Binder substitutions against bacterial phosphopantetheine adenylyltransferase

The target was phosphopantetheine adenylyltransferase, a bacterial enzyme of coenzyme A biosynthesis.

Target sequence: MNAIYPGSFDPITNGHLDIARRALSLFDGLTVLIAKNPRKAGLFTIEERTALILGAFDHDPRVKVDSFEGLLVDYARSANANLVIRGLRAVADFEYEFQMANMNRHLYPSMETAFLMTGADFYVSSSLVREVSALGGNIDDLVPPGVAAALREKVAKRSG

Starting binder, a 70-residue minibinder: DEWKKSFIKFLKLMLEYMESDDEEEREKIYEKIEKVLEEQGVPAEDFLWMLASSEKYKKVIKEFIEEFEQ

Computed backbone of the complex, before any changes:
């Protein structure tokens, strides 16, 4: 059984890796699904995010990367995928995530959402990582090494 | 109940965004959605990719709003 793990992944963080590795311990394969934001281009292009994700998993053949725009349920239906993984960080996340899962299940009743708990050390979001990096802060503990290098390169070019 | 009021507000703003044809109005609605999520401690980027327009999604959003307001 293969699962879909949707998110922006701009960039992938150690929190995302923790959830993905837990999913791989339970399921045969995982599609890390990059959700495109129609309002914002993001820091990394889809191609860059794809490369960073694949590198973070050392090109594990169980991990695939794809992207989509629009409704998750439309992607899931077209891919014949019935299992979605989401990470939970805090109690506030749970209520919103639970209701969104209910809405998706309403649209695609065969779709199930599995919630995996993040470890306490992995609460930092991609947006906070980008912000800390832009201010010159140390993000080495928050992201994979390849992502840390890519973030520094992006910041150096933008501040130039 | 506070999260429920916040979630209803979020759903109504998403619907307004999906029904708007004016880019300036959409930008303002987008900013309001970000604020609602941030006030609840919800990472906005985890949810903002759901702003794609879809008639099926609009119908579900309307049904959820009605259920929550009862």
């Amino acid at each position: 059984m293969n699962a879909i793990y949707p998110g922006s992944f701009d960039p992938i963080t150690n929190g995302h890796l923790d959830i993905a590795r837990r999913a791989l311990s339970l399921f045969d394969g995982l599609t890390v699904l990059i959700a495109k934001n129609p309002r914002k281009a993001g820091l990394f292009t889809i191609e860059e995010r794809t490369a960073l994700i694949l590198g973070a998993f050392d090109h594990d053949p169980r991990v695939k990367v794809d992207s989509f725009e629009g409704l998750l349920v439309d992607y899931a239906r077209s891919a014949n995928a019935n299992l979605v993984i989401r990470g939970l960080r805090a109690v506030a996340d749970f209520e919103y995530e639970f209701q969104m899962a209910n809405m998706n299940r309403h649209l695609y009743p065969s779709m199930e959402t599995a919630f995996l708990m993040t470890g306490a050390d992995f609460y930092v979001s991609s947006s906070l990582v980008r912000e800390v990096s832009a201010l010159g802060g140390n993000i080495d503990d928050l992201v994979p090494p390849g992502v840390a290098a890519a973030l520094r390169e992006k910041v150096a070019k933008r501040s130039g | 109940d506070e999260w429920k009021k916040s979630f209803i507000k979020f759903l109504k703003l998403m619907l307004e965004y999906m029904e708007s044809d004016d880019e300036e109005e959409r930008e303002k609605i987008y900013e309001k959605i970000e604020k609602v999520l941030e006030e609840q401690g919800v990472p906005a980027e985890d949810f903002l990719w759901m702003l794609a327009s879809s008639e099926k999604y609009k119908k579900v959003i309307k049904e959820f709003i009605e259920e929550f307001e009862q």

The target's site included a helical face bearing Tyr96, Met100 and Met103, a nonpolar patch around Leu71, and charged residues such as Arg39, Arg89, Glu97 and Arg130. All structures and binding effects here were predicted by computation, and none was measured. Each mutant was made in the binder and compared with the baseline, the best design up to that point.

1. Ala52→Val raised computed binding and became the baseline. In this binder loop, alanine had touched target Gly70, whereas valine also reached Leu71, probably covering more nonpolar surface. Binder Lys56 also gained a salt bridge to target Asp74.

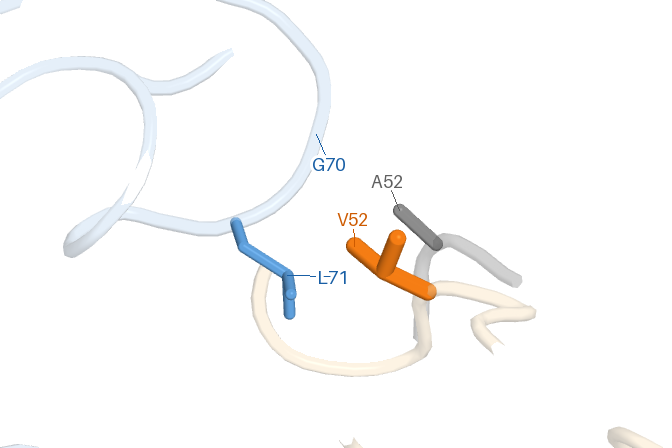
Ala52→Val beside target Gly70 and Leu71, with the old side chain gray, the new one orange and target residues blue. Each close-up shows one of several predicted models, with close polar atoms joined by dashes; some don't hold up in repeat predictions, and the text doesn't count them.

2. With Glu45→Pro and Glu63→Leu, computed binding went down sharply, and no reliable complex was predicted. Glu45, in the third helix, had hydrogen-bonded to target Ser8 and the Ser127 backbone and paired with Arg130; Glu63 had hydrogen-bonded to target His106. Neither new side chain could make such bonds, but their effects were not separated.

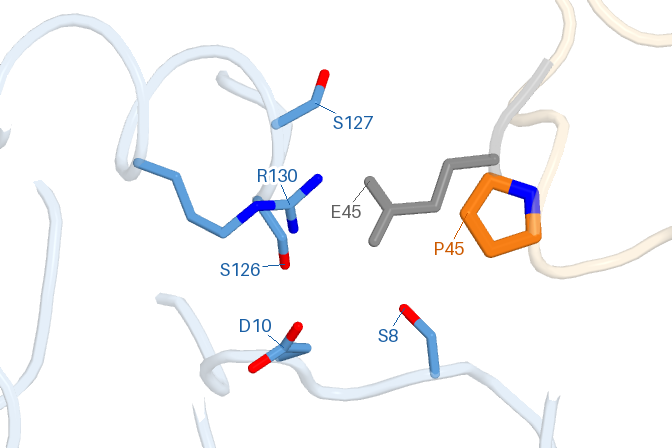
Glu45→Pro near target Ser8, Ser127 and Arg130.

3. Trp49→Asn sent computed binding far down. The third-helix tryptophan had rested against target Pro6, Ala35, Phe68 and Leu72, while asparagine instead hydrogen-bonded to Asn37. Binder Glu45 and Asp46 also lost polar contacts, so the cost may have come partly from disturbing these neighbors.

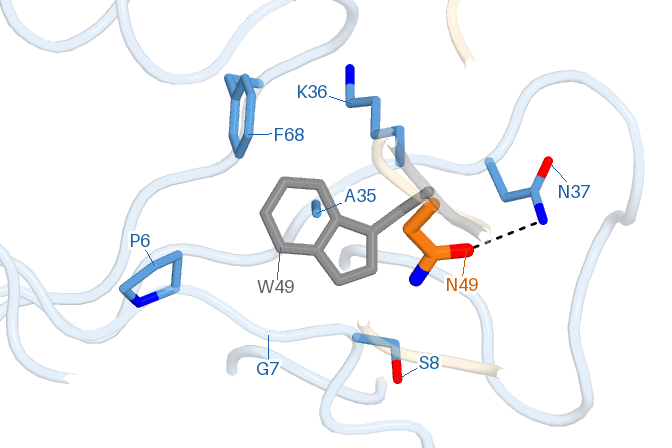
Trp49→Asn near target Pro6, Ala35, Asn37 and Phe68.

4. After Ser54→Val, computed binding fell steeply and the binder's placement became uncertain. The loop serine had lain against target Leu71. That contact did not explain the loss, though a branched side chain may have crowded the loop.

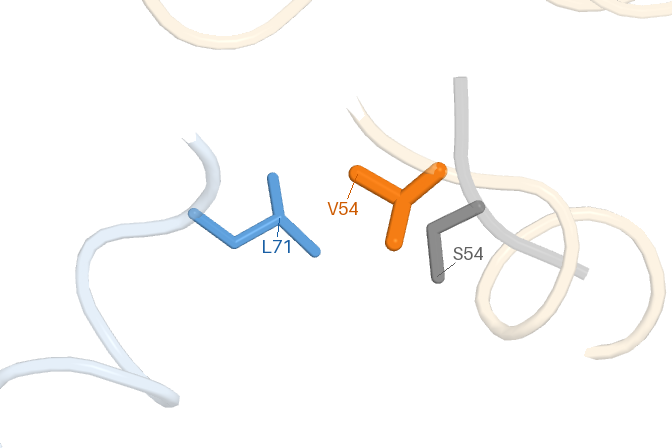
Ser54→Val beside target Leu71.

5. Glu34→Asp with Glu45→Met brought computed binding down heavily, leaving no dependable pose. The first substitution shortened a second-helix side chain that had paired with target Lys40, and the second removed the carboxylate facing target Ser8 and Arg130. Either could have been responsible.

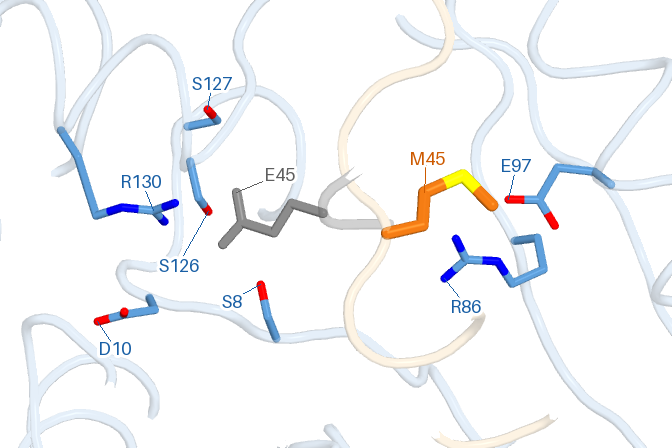
Glu45→Met near target Ser8, Ser127 and Arg130.

6. Phe47→Ile lowered computed binding. From the third helix, phenylalanine had spanned target Tyr96, Glu97 and Met100, but isoleucine reached only Glu97. A broad ring apparently suited this surface better.

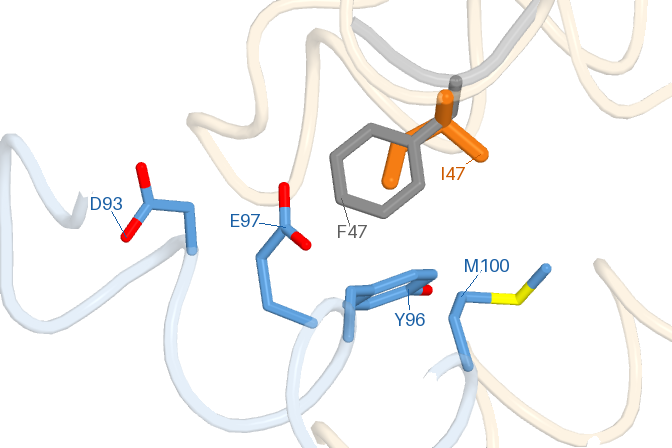
Phe47→Ile facing target Tyr96, Glu97 and Met100.

7. Computed binding went down with Tyr57→Pro. The fourth-helix tyrosine had covered target Leu71, Met103 and Leu107, of which proline kept only Leu71. Proline lacked the ring's reach and may also have distorted the helix.

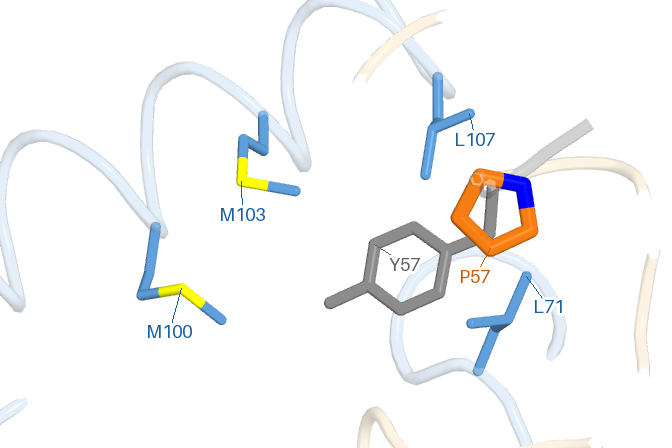
Tyr57→Pro facing target Leu71, Met103 and Leu107.

8. With Tyr57→Phe and Glu63→Gln, computed binding went up, and both entered the baseline. Phenylalanine kept the contacts with target Leu71, Met103 and Leu107, while Gln63 merely grazed target His106, losing the hydrogen bond. Dropping a hydroxyl may have suited the nonpolar patch, but neither substitution was tested alone.

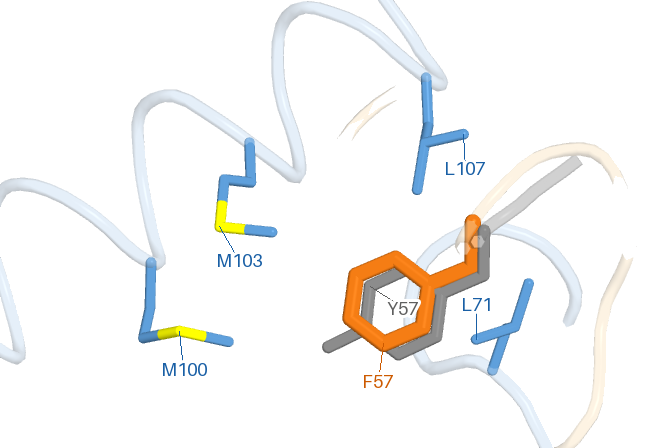
Tyr57→Phe facing target Leu71, Met103 and Leu107.

9. Phe47→Leu with Leu48→His reduced computed binding. Leu48 had only brushed target Asn37; histidine lay against it and hydrogen-bonded to the backbone of Ala35 and Lys36. However, Leu47 held no lasting contact, and binder Tyr30 lost its hydrogen bond to target Asn37. Losing the ring plausibly contributed, as in mutant 6.

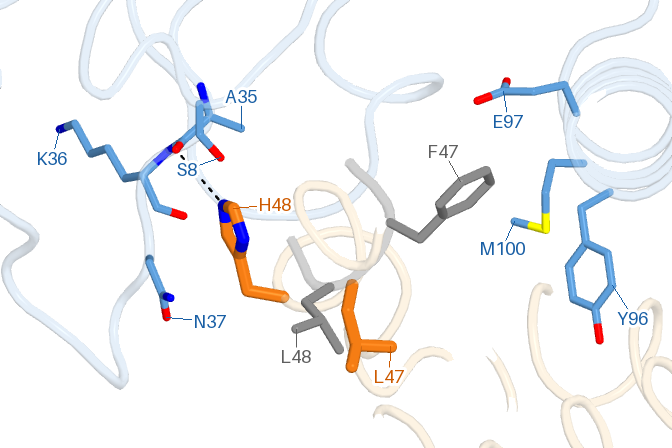
Leu48→His and Phe47→Leu near target Ala35, Asn37, Tyr96 and Met100.

10. Asp46→Arg left computed binding about level and was not kept. This third-helix charge reversal traded a salt bridge with target Arg89 for one with Glu97 and added a hydrogen bond to the Gly87 backbone. It also put positive charge near target Arg86, so gains and costs may have cancelled.

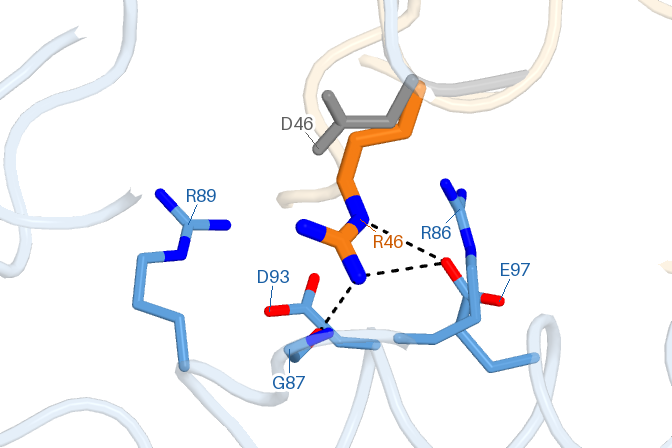
Asp46→Arg among target Arg86, Gly87, Arg89 and Glu97.

11. Combining Arg26→Lys, Pro43→Asp and Asp46→Arg drove computed binding up, and all three joined the baseline. Proline had simply rested on target Arg89, whereas Asp43 formed a salt bridge with it from the same loop. Arg46 paired with target Asp93 and Glu97, despite lying near Arg86 and Arg89. Position 26 hardly met target Arg39 before or after. Asp43 may have replaced the pairing that Asp46 gave up, although its contribution was not isolated.

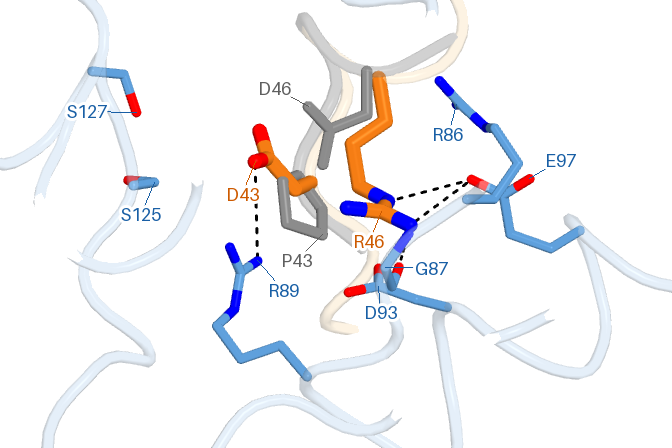
Asp46→Arg and Pro43→Asp among target Arg86, Arg89, Asp93 and Glu97.

12. Phe47→Tyr made little difference to computed binding, and the baseline stood. Tyrosine preserved the packing on target Tyr96, Glu97 and Met100, which appeared to matter more than its added hydrogen bond to Glu97.

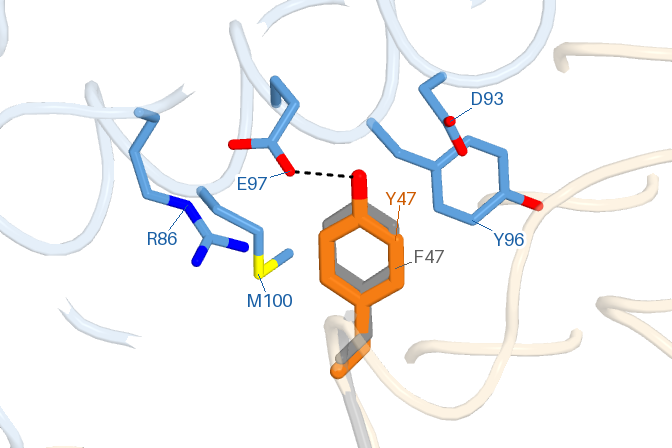
Phe47→Tyr facing target Tyr96, Glu97 and Met100.

13. Computed binding held steady with Glu27→Asp and Glu66→Lys, and neither was retained. The shorter acid in the second helix still paired with target Arg39, and position 66 had no persistent target contact with either charge.

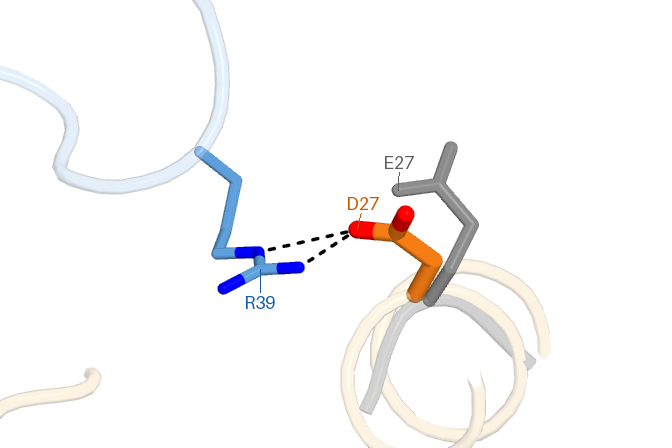
Glu27→Asp beside target Arg39.

14. Under Lys26→Arg, Phe64→Met and Phe68→Met, computed binding went down. In the fourth helix, Met64 kept target Met103 but lost Asn102, and Met68 lost target Gln99. Position 26 remained marginal, so the missing rings seemed the likelier cause.

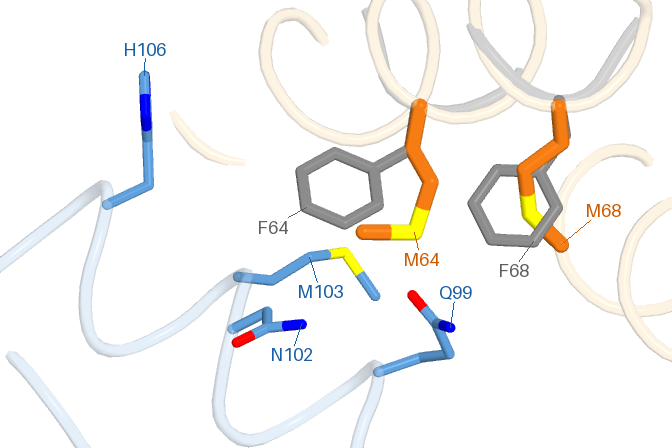
Binder Phe64→Met and Phe68→Met near target Gln99, Asn102 and Met103.

15. Phe10→Ile, Tyr17→Lys and Arg46→Gly together cut computed binding severely, and no trustworthy pose emerged. The first-helix rings of Phe10 and Tyr17 had rested on target Tyr96 and Arg39, respectively. Lysine may have repelled Arg39, and glycine removed the side chain paired with target Asp93 and Glu97, but the loss could not be assigned to any one substitution.

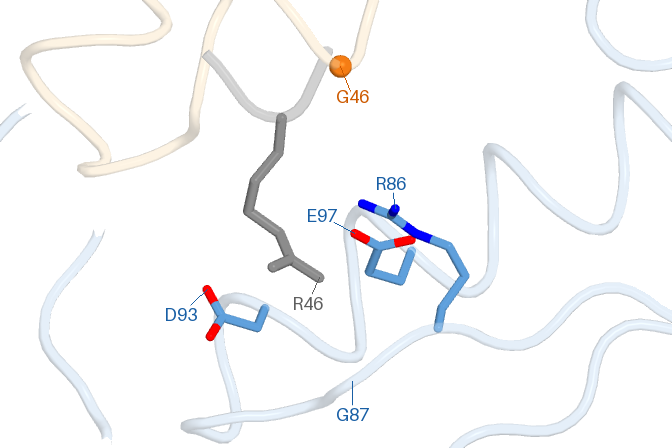
Arg46→Gly near target Arg86, Asp93 and Glu97.

16. Pairing Glu27→Asp with Phe47→Tyr moved computed binding neither clearly up nor down, so the baseline remained. Asp27 kept the salt bridge to target Arg39, and Tyr47 kept the ring contacts and hydrogen-bonded to target Glu97, while binder Arg46 lost target Asp93.

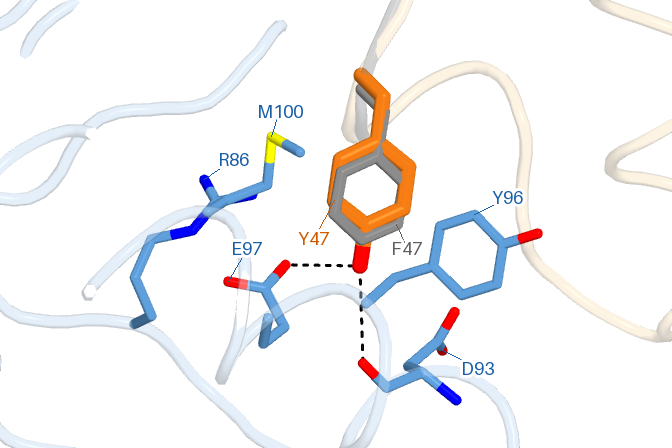
Phe47→Tyr near target Asp93, Tyr96, Glu97 and Met100.

17. Glu27→Asp, Trp49→Asn and Met50→Ala left computed binding roughly unchanged and were not adopted. Asp27 still paired with target Arg39, but Asn49 retained only target Ala35, and Ala50 scarcely reached target Met100, where methionine had packed. The contacts did not explain the contrast with mutant 3, although this time Glu45 and position 46 kept their hydrogen bonds. The need for tryptophan apparently depended on the surrounding sequence.

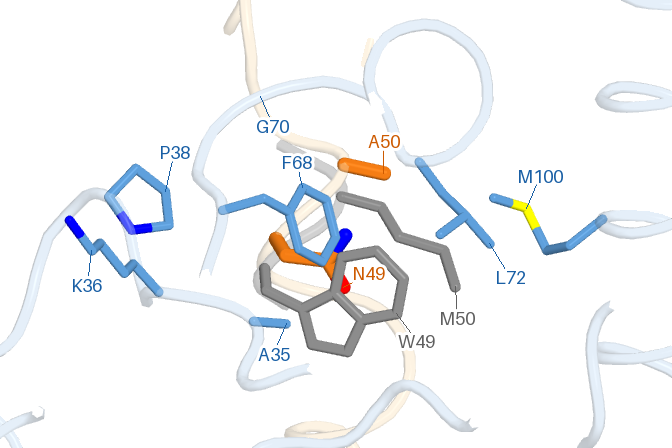
Trp49→Asn and Met50→Ala near target Ala35, Phe68, Leu72 and Met100.

18. Glu45→Tyr took computed binding down. Tyrosine only skimmed target Ser127 and Arg130, losing the Ser8 hydrogen bond and Arg130 salt bridge. Those bonds apparently outweighed any repulsion between glutamate and target Asp10.

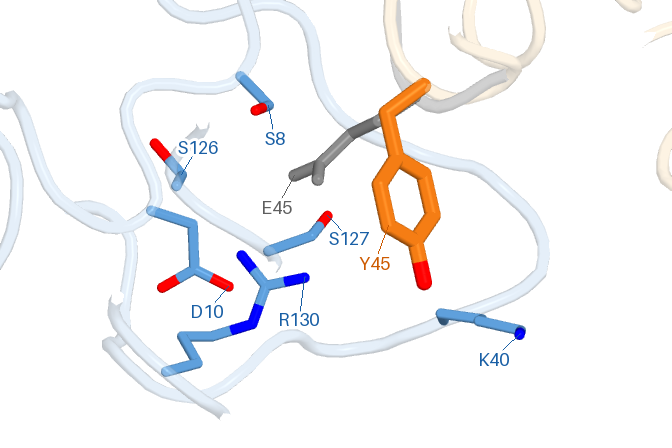
Glu45→Tyr near target Ser8, Asp10, Ser127 and Arg130.

Mutant 11 was the best design overall, carrying Arg26→Lys, Pro43→Asp, Asp46→Arg, Ala52→Val, Tyr57→Phe and Glu63→Gln. Its computed binding was far above that of the starting binder, and its interface was predicted with confidence.

Final binder sequence: DEWKKSFIKFLKLMLEYMESDDEEEKEKIYEKIEKVLEEQGVDAERFLWMLVSSEKFKKVIKQFIEEFEQ

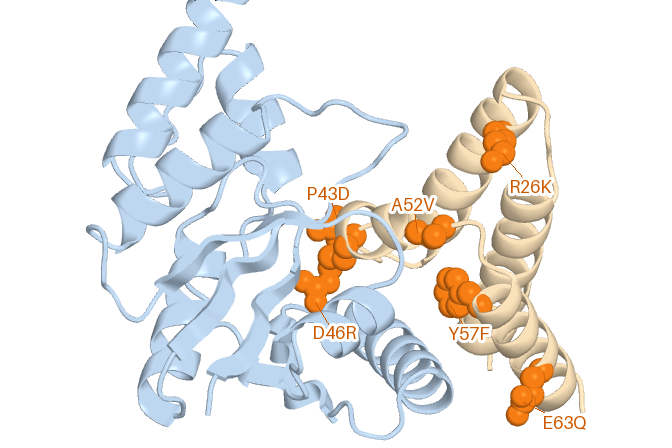
The final complex, with the target pale blue, the binder pale orange and side chains that differ from the start as orange spheres.

The predictions favored aromatic coverage of the target's helical face and Leu71 patch: phenylalanine or tyrosine at binder position 47, phenylalanine at 57 and, less certainly, at 64 and 68. In the binder's adjoining loop, they favored valine at 52 but serine at 54. Trp49 was the safer choice against target Pro6, Ala35, Phe68 and Leu72, though dispensable in one combination. Binder Trp3, Phe7 and Phe10 also lined the helical face, but were never tested individually.

Around the charged residues, the predictions favored binder Glu45 facing target Ser8 and Arg130, and Asp43 together with Arg46, facing target Arg89 and the Asp93 and Glu97 pair, respectively. Either acid served at binder position 27, opposite target Arg39. They argued against replacing Glu45 with uncharged residues, aliphatic side chains at 47, valine at 54 and proline at 57, and an extra hydrogen bond did not by itself ensure better computed binding.